The target is a DUF2442 domain-containing protein from Pedobacter, or possibly one domain of it, with the sequence: MGKIEEPWEPFDIQVLIEGKWERLLVIPDREEPKYELFDQQTSVGLVWPEKTAQGKVWCAEGLIAKALVDQAGEQIDQYYLNKPE

The starting design is a 93-residue helical minibinder: SAIRDVLRRISRAFRRAVSRRRSYEDVSEETIEELVEEMAEIIRTAAAANGEDADDIFGPVARFFLAIQRRLRVSRESLERLLDRLRERLRAA

Predicted structure:
Amino acid sequence: MGKIEEPWEPFDIQVLIEGKWERLLVIPDREEPKYELFDQQTSVGLVWPEKTAQGKVWCAEGLIAKALVDQAGEQIDQYYLNKPE
Amino acid sequence: SAIRDVLRRISRAFRRAVSRRRSYEDVSEETIEELVEEMAEIIRTAAAANGEDADDIFGPVARFFLAIQRRLRVSRESLERLLDRLRERLRAA
């Protein structure tokens, strides 16, 4: 989790779906570290990180494909790592 | 796409307008008016750039905002009031 100062600012991520790069809009939850993914105005799913004995994993609500969840999680982590202070 | 940019920008406008408020706190009439002005300008600009009617962009915007209501942690009543005023503002000549 990044710093608190802009925890729910919307941003874009890129994911590879069926051999094509697609841009998704990420809408962070206002209070929890959960991120809803949108293809234009349509929700694709909700993802969030959890700690396990083996480290951090990304979880999803519903039957979203694991490969998409993993990609989205990596891109969300990269977004926060690349933010200027 | 133009609609994605609109959705990102209006979401950021909402975030800024309510950033100092608690979740589900009623959104004041002043805040609603300021939001409506900013959101209407974003929509009109996108409509003009794409040769579209602003009212045609409003539908997708309204559906999106209702879909993200839980992320924004805003009451349904406040959100619907905001969207009603936005529609009125876009239709005013």

The site spans several target strands and their neighbouring loops. The strands present the hydrophobic L25, I27, F38 and L46 alongside the charged D12, R23 and E36. The loops contribute W8, E9 and P10, the largely acidic stretch from D29 to E32, and Q40 and Q41. The binder meets this surface with helices 1 and 3 and the loop after each.

All structures and binding effects described here are computational predictions, which only experiment could confirm. At each step, a script changes the best design so far, called the incumbent, and the variant is compared with it.

The first step, R12Y with R71H, is expected to weaken binding greatly. In the starting design, the binder's R12 forms a salt bridge with target E9 and a hydrogen bond to the backbone of P10. The binder's R71 lies against target I27 and L46 and pairs with D29 and E36. The variant cannot be placed reliably on the target. Removing positive charge from these acidic surroundings is a plausible cause, though the two changes cannot be separated.

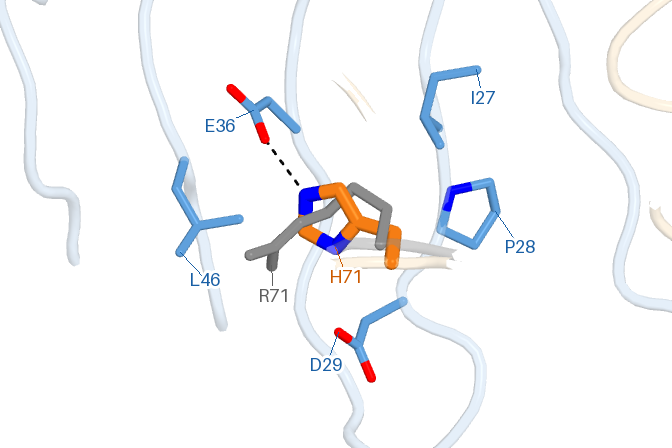
R71H beside target I27, P28, D29, E36 and L46, with the old side chain gray, the new one orange and target residues blue, as in all the close-ups. Only one of the repeated predictions is pictured each time, with dashes for its possible hydrogen bonds; some don't hold up in repeat predictions, and the text doesn't count them.

Against the target, the I3L form is predicted to perform better than the incumbent, and it takes its place. Both isomers rest on target Q40 from the start of helix 1. With leucine, the binder's L7 also reaches Q40 and its R8 reaches target P10, while its R12 loses hold of P10. Leucine's different branching may let the helix settle more comfortably.

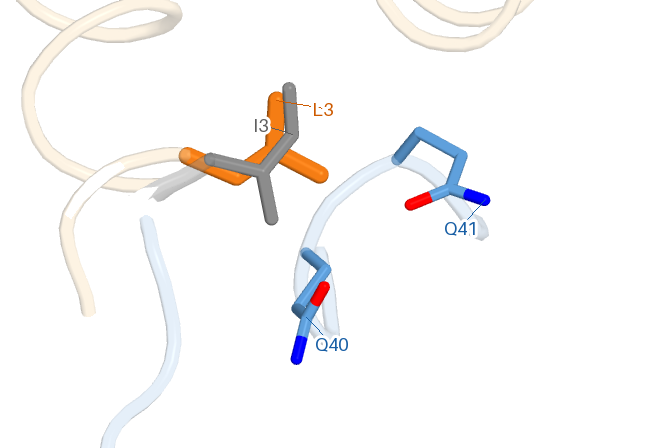
I3L with target Q40 and Q41.

In the calculations, L7Q with S11N appears to compromise binding severely. The binder's L7 lies against target Q40 and Q41, and its S11 against P10, but the variant has no dependable bound arrangement. A polar amide may be a poor substitute for leucine, or asparagine may crowd the space that serine occupies.

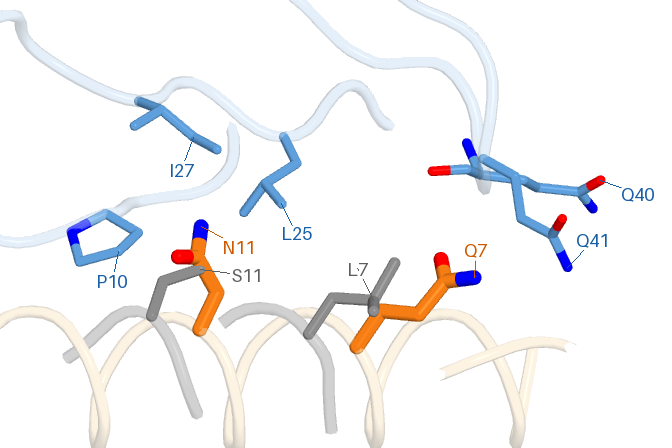
L7Q and S11N with target P10, L25, I27, Q40 and Q41.

Combining I68H with R73Y is expected to weaken binding sharply. The binder's I68, on helix 3, covers target I27 and F38, while R73 in the following loop forms salt bridges with target D29 and E31. No credible complex emerges. The pair makes a hydrophobic contact more polar and removes a complementary charge, and either could be responsible.

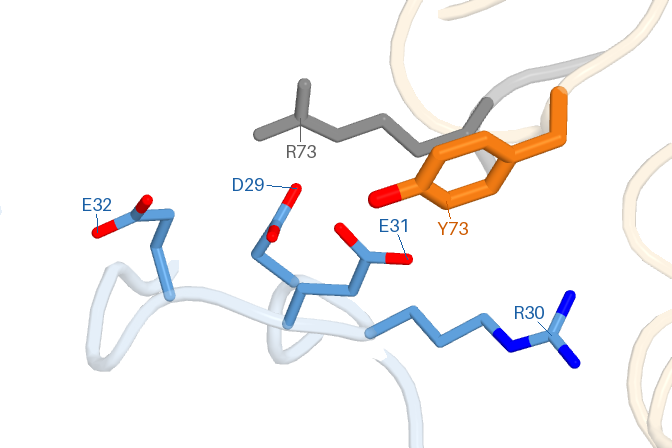
R73Y with target D29, R30, E31 and E32.

The form carrying E41R, F58Y and R63T performs better than the incumbent in the model, and all three changes are retained. Binder positions 41 and 58 make no lasting contact with the target before or after. At position 63, arginine only grazes target Q41, whereas threonine sits against it, and the binder's R12 recovers its backbone hydrogen bond and packing with target P10. Threonine is the only new residue at the interface, but the other two could act through the binder's fold or charge.

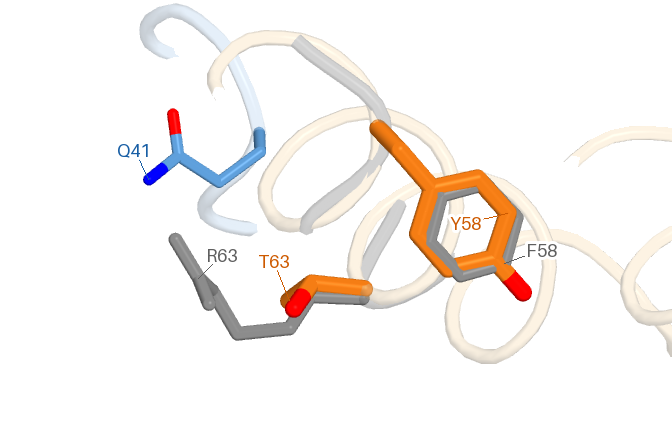
R63T and F58Y with target Q41.

By prediction, L7A appears to compromise binding badly. Alanine loses leucine's contacts with target Q40 and Q41, the binder's L3 leaves Q40, and its R8 leaves target L25. New contacts form farther along the binder, with target W8 and R30, but evidently do not compensate. This single change suggests that the bulk of L7 helps seat the first part of helix 1.

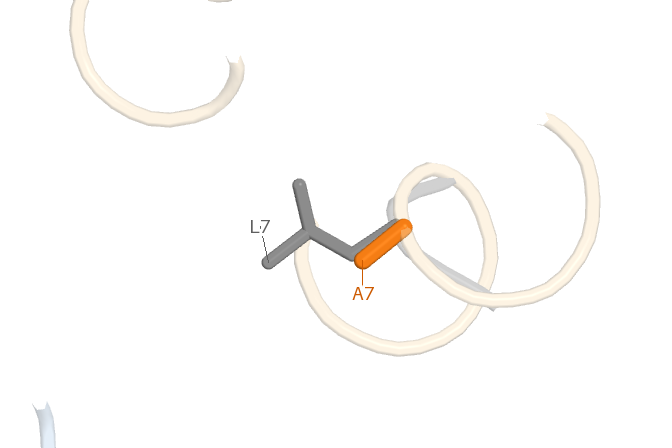
L7A with the old binder laid onto the new pose, where no target residue is near enough to be drawn.

Together, R4V, P60A and R71Y are expected to weaken binding substantially. In the incumbent, the binder's R4 pairs with target D12 and lies along R23 and L25, while its P60 only brushes Q41. The variant has no reliable pose. Tyrosine cannot reproduce the salt bridges of R71 with target D29 and E36, a likely cost, although this change again comes in company.

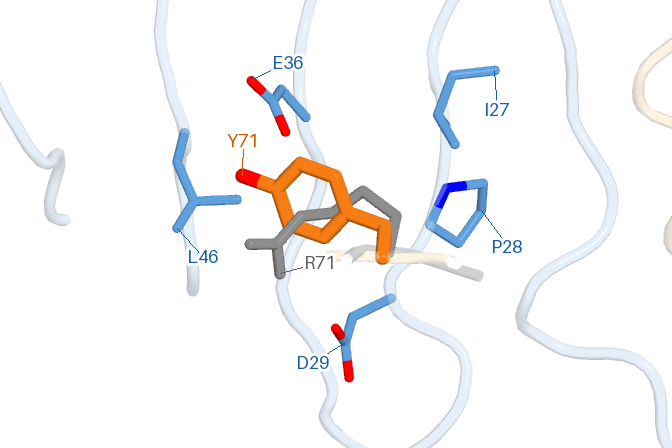
R71Y laid onto the earlier design's pose, with target I27, P28, D29, E36 and L46.

With S19A, T63D and I68Y, predicted performance against the target falls far below the incumbent's. The binder's S19 makes only marginal contact with target W8 and R30, but T63 rests on Q41 and I68 on I27 and F38. The model finds no convincing placement for the variant. Tyrosine may be too large for isoleucine's space, and aspartate adds negative charge facing an acidic target.

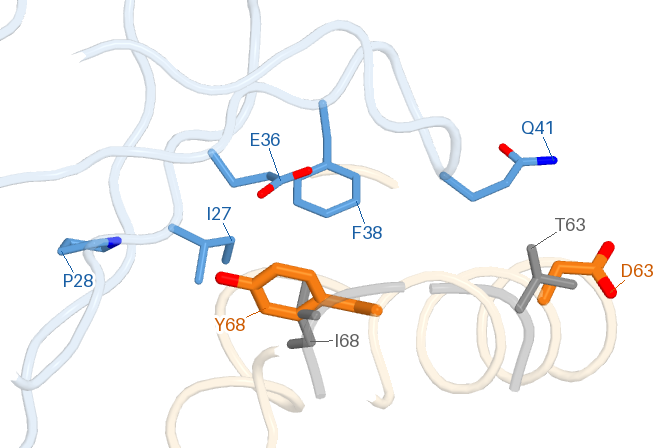
I68Y and T63D with target I27, P28, E36, F38 and Q41.

As modelled, L3E appears to compromise binding heavily. Glutamate gains a hydrogen bond to target Q41 but gives up leucine's packing on Q40. The binder's L7 also loses both glutamines, and its R12 loses the hydrogen bond to target P10. Hydrophobic packing at this end of the helix seems to be worth more than the new polar contact.

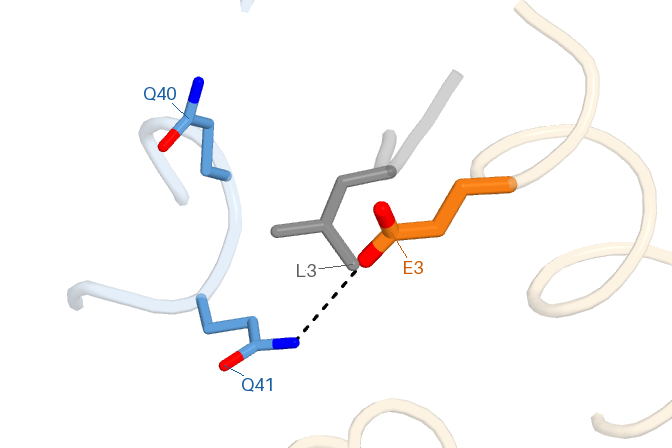
L3E with target Q40 and Q41.

L7Y is expected to weaken binding, though less drastically than L7A. Tyrosine keeps the contact with target Q40 and hydrogen bonds to Q41. However, the binder's L3 comes off Q40, and its R4 loses target D12 and L25. The larger ring may preserve some local packing at the price of displacing its neighbours.

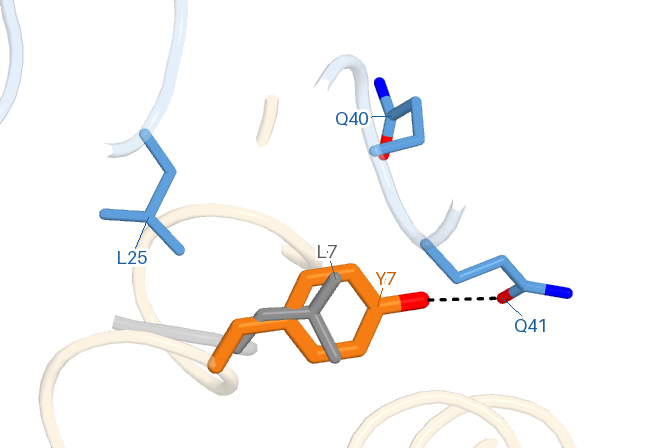
L7Y with target L25, Q40 and Q41.

The form with R12E, R16K and I68L is computed to perform worse than the incumbent. Glutamate at binder position 12 still touches target P10 but loses the backbone hydrogen bond and the salt bridge with E9. Position 16 stays out of contact, and leucine at 68 keeps target I27 and F38 while adding E36. The binder's R4 and R8 both lose their salt bridges with target D12. Charge reversal near E9 is a reasonable suspect, but it is not tested alone.

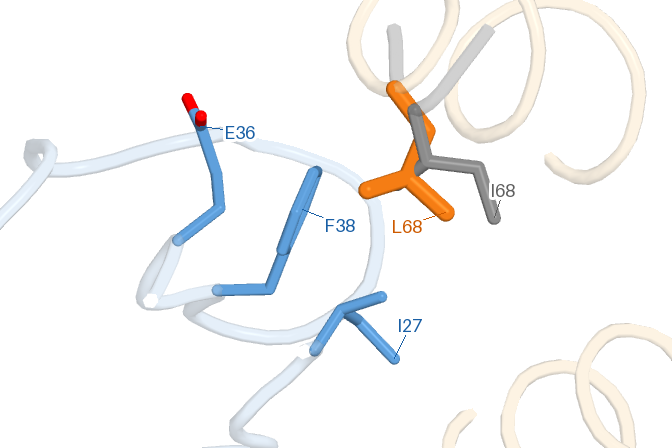
I68L with target I27, E36 and F38.

According to the prediction, L7E appears to compromise binding severely. Leucine's packing on target Q40 and Q41 gives way to a variant with no trustworthy pose. Considered with the alanine, tyrosine and glutamine variants, this suggests that the position prefers a medium-sized hydrophobic side chain, even though its target partners are polar.

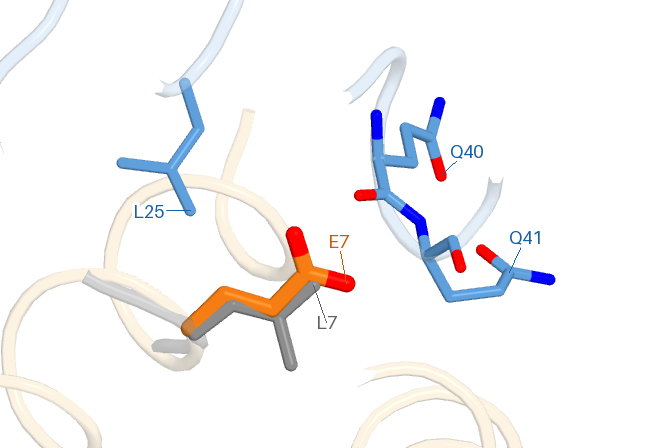
L7E laid onto the earlier design's pose, with target L25, Q40 and Q41.

R15L with F64G is expected to weaken binding greatly. The binder's R15 runs along target W8 and E9 and pairs with E6, while its F64 spans L25, I27, F38 and Q41. No reliable complex is obtained. Glycine removes the ring from the middle of the hydrophobic patch and tends to destabilise helices, so it is the likelier cause, although the leucine may contribute.

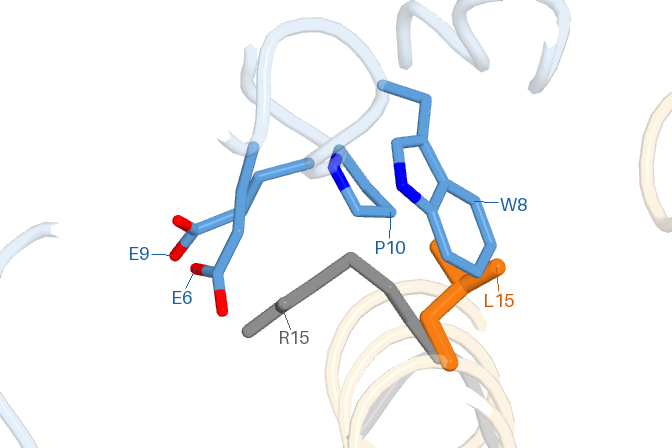
R15L laid onto the earlier design's pose, with target E6, W8, E9 and P10.

Against the target, the form combining R21M, P60E and F64H is predicted to fare far worse than the incumbent. The binder's R21 hydrogen bonds to target R30 through the backbone, an interaction methionine could in principle keep, but the variant cannot be positioned with confidence. Histidine is smaller and more polar than phenylalanine and may cover target L25, I27 and F38 poorly. Glutamate near target Q41 could add to the loss.

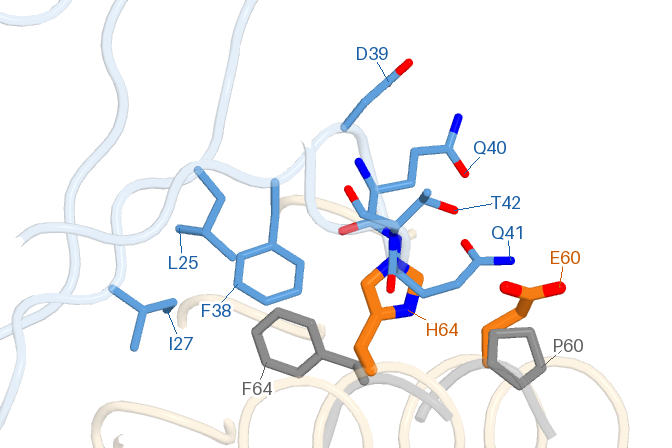
F64H and P60E laid onto the earlier design's pose, with target L25, I27, F38, D39, Q40, Q41 and T42.

In the model, the combination of R8T, R21P and P60T appears to compromise binding markedly. At binder position 8, threonine loses the salt bridge with target D12 and scarcely reaches P10 and L25. Proline at 21 loses the backbone hydrogen bond to target R30, though the binder's R22 gains one, and position 60 remains peripheral. Short reach at 8 and a constrained loop at 21 are both possible explanations.

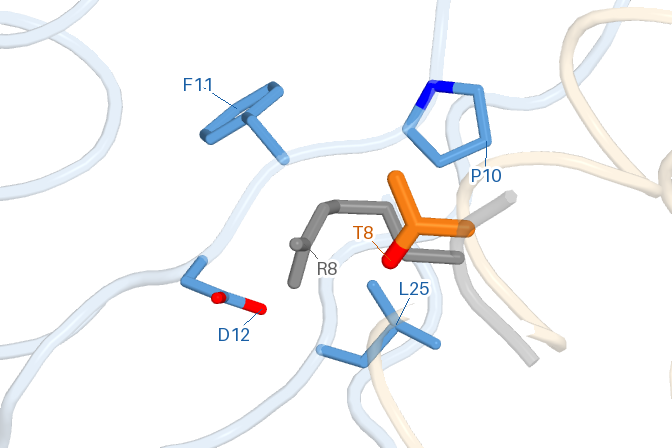
R8T with target P10, F11, D12 and L25.

R4L with R15M is expected to improve binding, and this variant becomes the incumbent. Leucine at binder position 4 keeps the packing on target R23 and removes a clash of positive charges, at the cost of contacts with D12 and L25. The binder's D5 now forms a salt bridge with R23. Methionine at 15 gives up target E6 but keeps W8 and E9 and adds P10 and I27, while the binder's R12 loses its contact with E9 and its hydrogen bond to P10. Reduced repulsion and broader hydrophobic contact may each contribute.

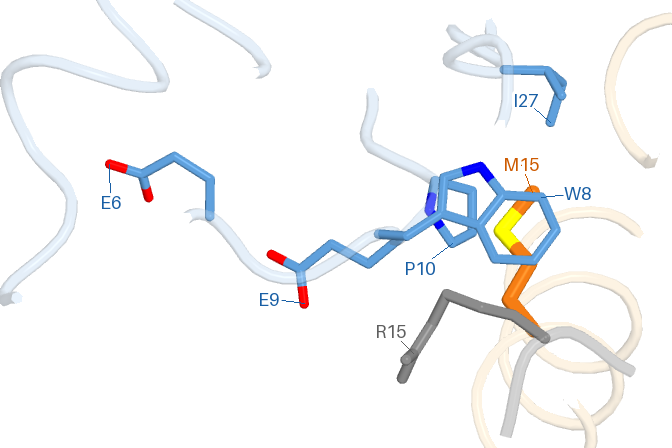
R15M with target E6, W8, E9, P10 and I27.

The R8Y form is predicted to perform on a par with the incumbent, which is therefore kept. Tyrosine retains target P10 and L25 and adds F11. It loses the salt bridge with D12, but also the unfavourable closeness to target R23. These effects may roughly cancel, suggesting that a large side chain can serve here without a charge.

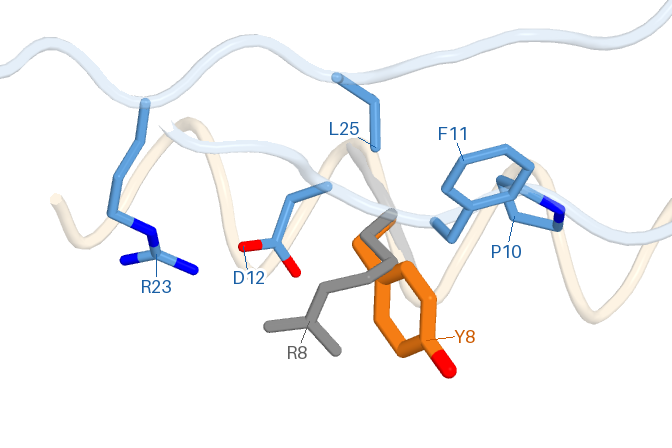
R8Y with target P10, F11, D12, R23 and L25.

The best design overall carries I3L, R4L, R15M, E41R, F58Y and R63T. It has a confidently modelled interface and is predicted to bind far better than the starting design. Its sequence is: SALLDVLRRISRAFMRAVSRRRSYEDVSEETIEELVEEMARIIRTAAAANGEDADDIYGPVATFFLAIQRRLRVSRESLERLLDRLRERLRAA

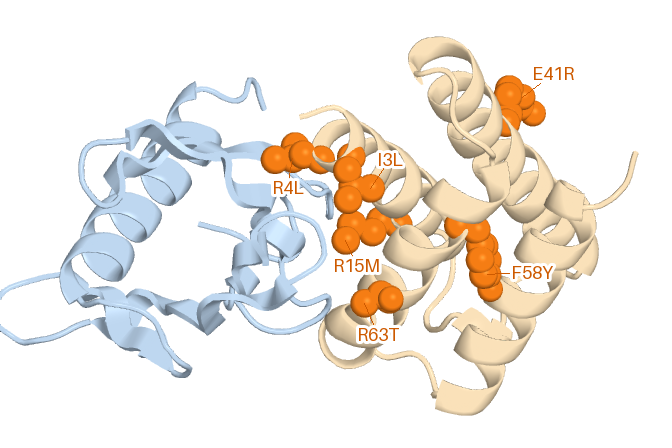
The final complex, with the target pale blue, the binder pale orange and the side chains that differ from the start shown as orange spheres.

For this target, the predictions favor hydrophobic packing bordered by well-placed positive charge. The clearest evidence, from single changes, supports leucine at binder positions 3 and 7 against target Q40 and Q41. Position 8 accepts either arginine or tyrosine over target P10 and L25. Leucine at 4, beside target R23, and methionine at 15, reaching from W8 to I27, are favored as a pair. Threonine at 63, against target Q41, is supported only together with R41 and Y58 of the binder.

On helix 3 and the loop beyond it, the predictions favor keeping F64 and I68 over the target's hydrophobic strand residues, with R71 and R73 facing its acidic D29, E31, E32 and E36. Every variant that alters these positions, or the binder's R12, is predicted to bind worse, although each carries other changes as well. The choices to avoid are glutamate at 3 or 7, a much smaller or larger residue at 7 and, more tentatively, loss of hydrophobic cover at 64 and 68 or of positive charge at 12, 71 and 73.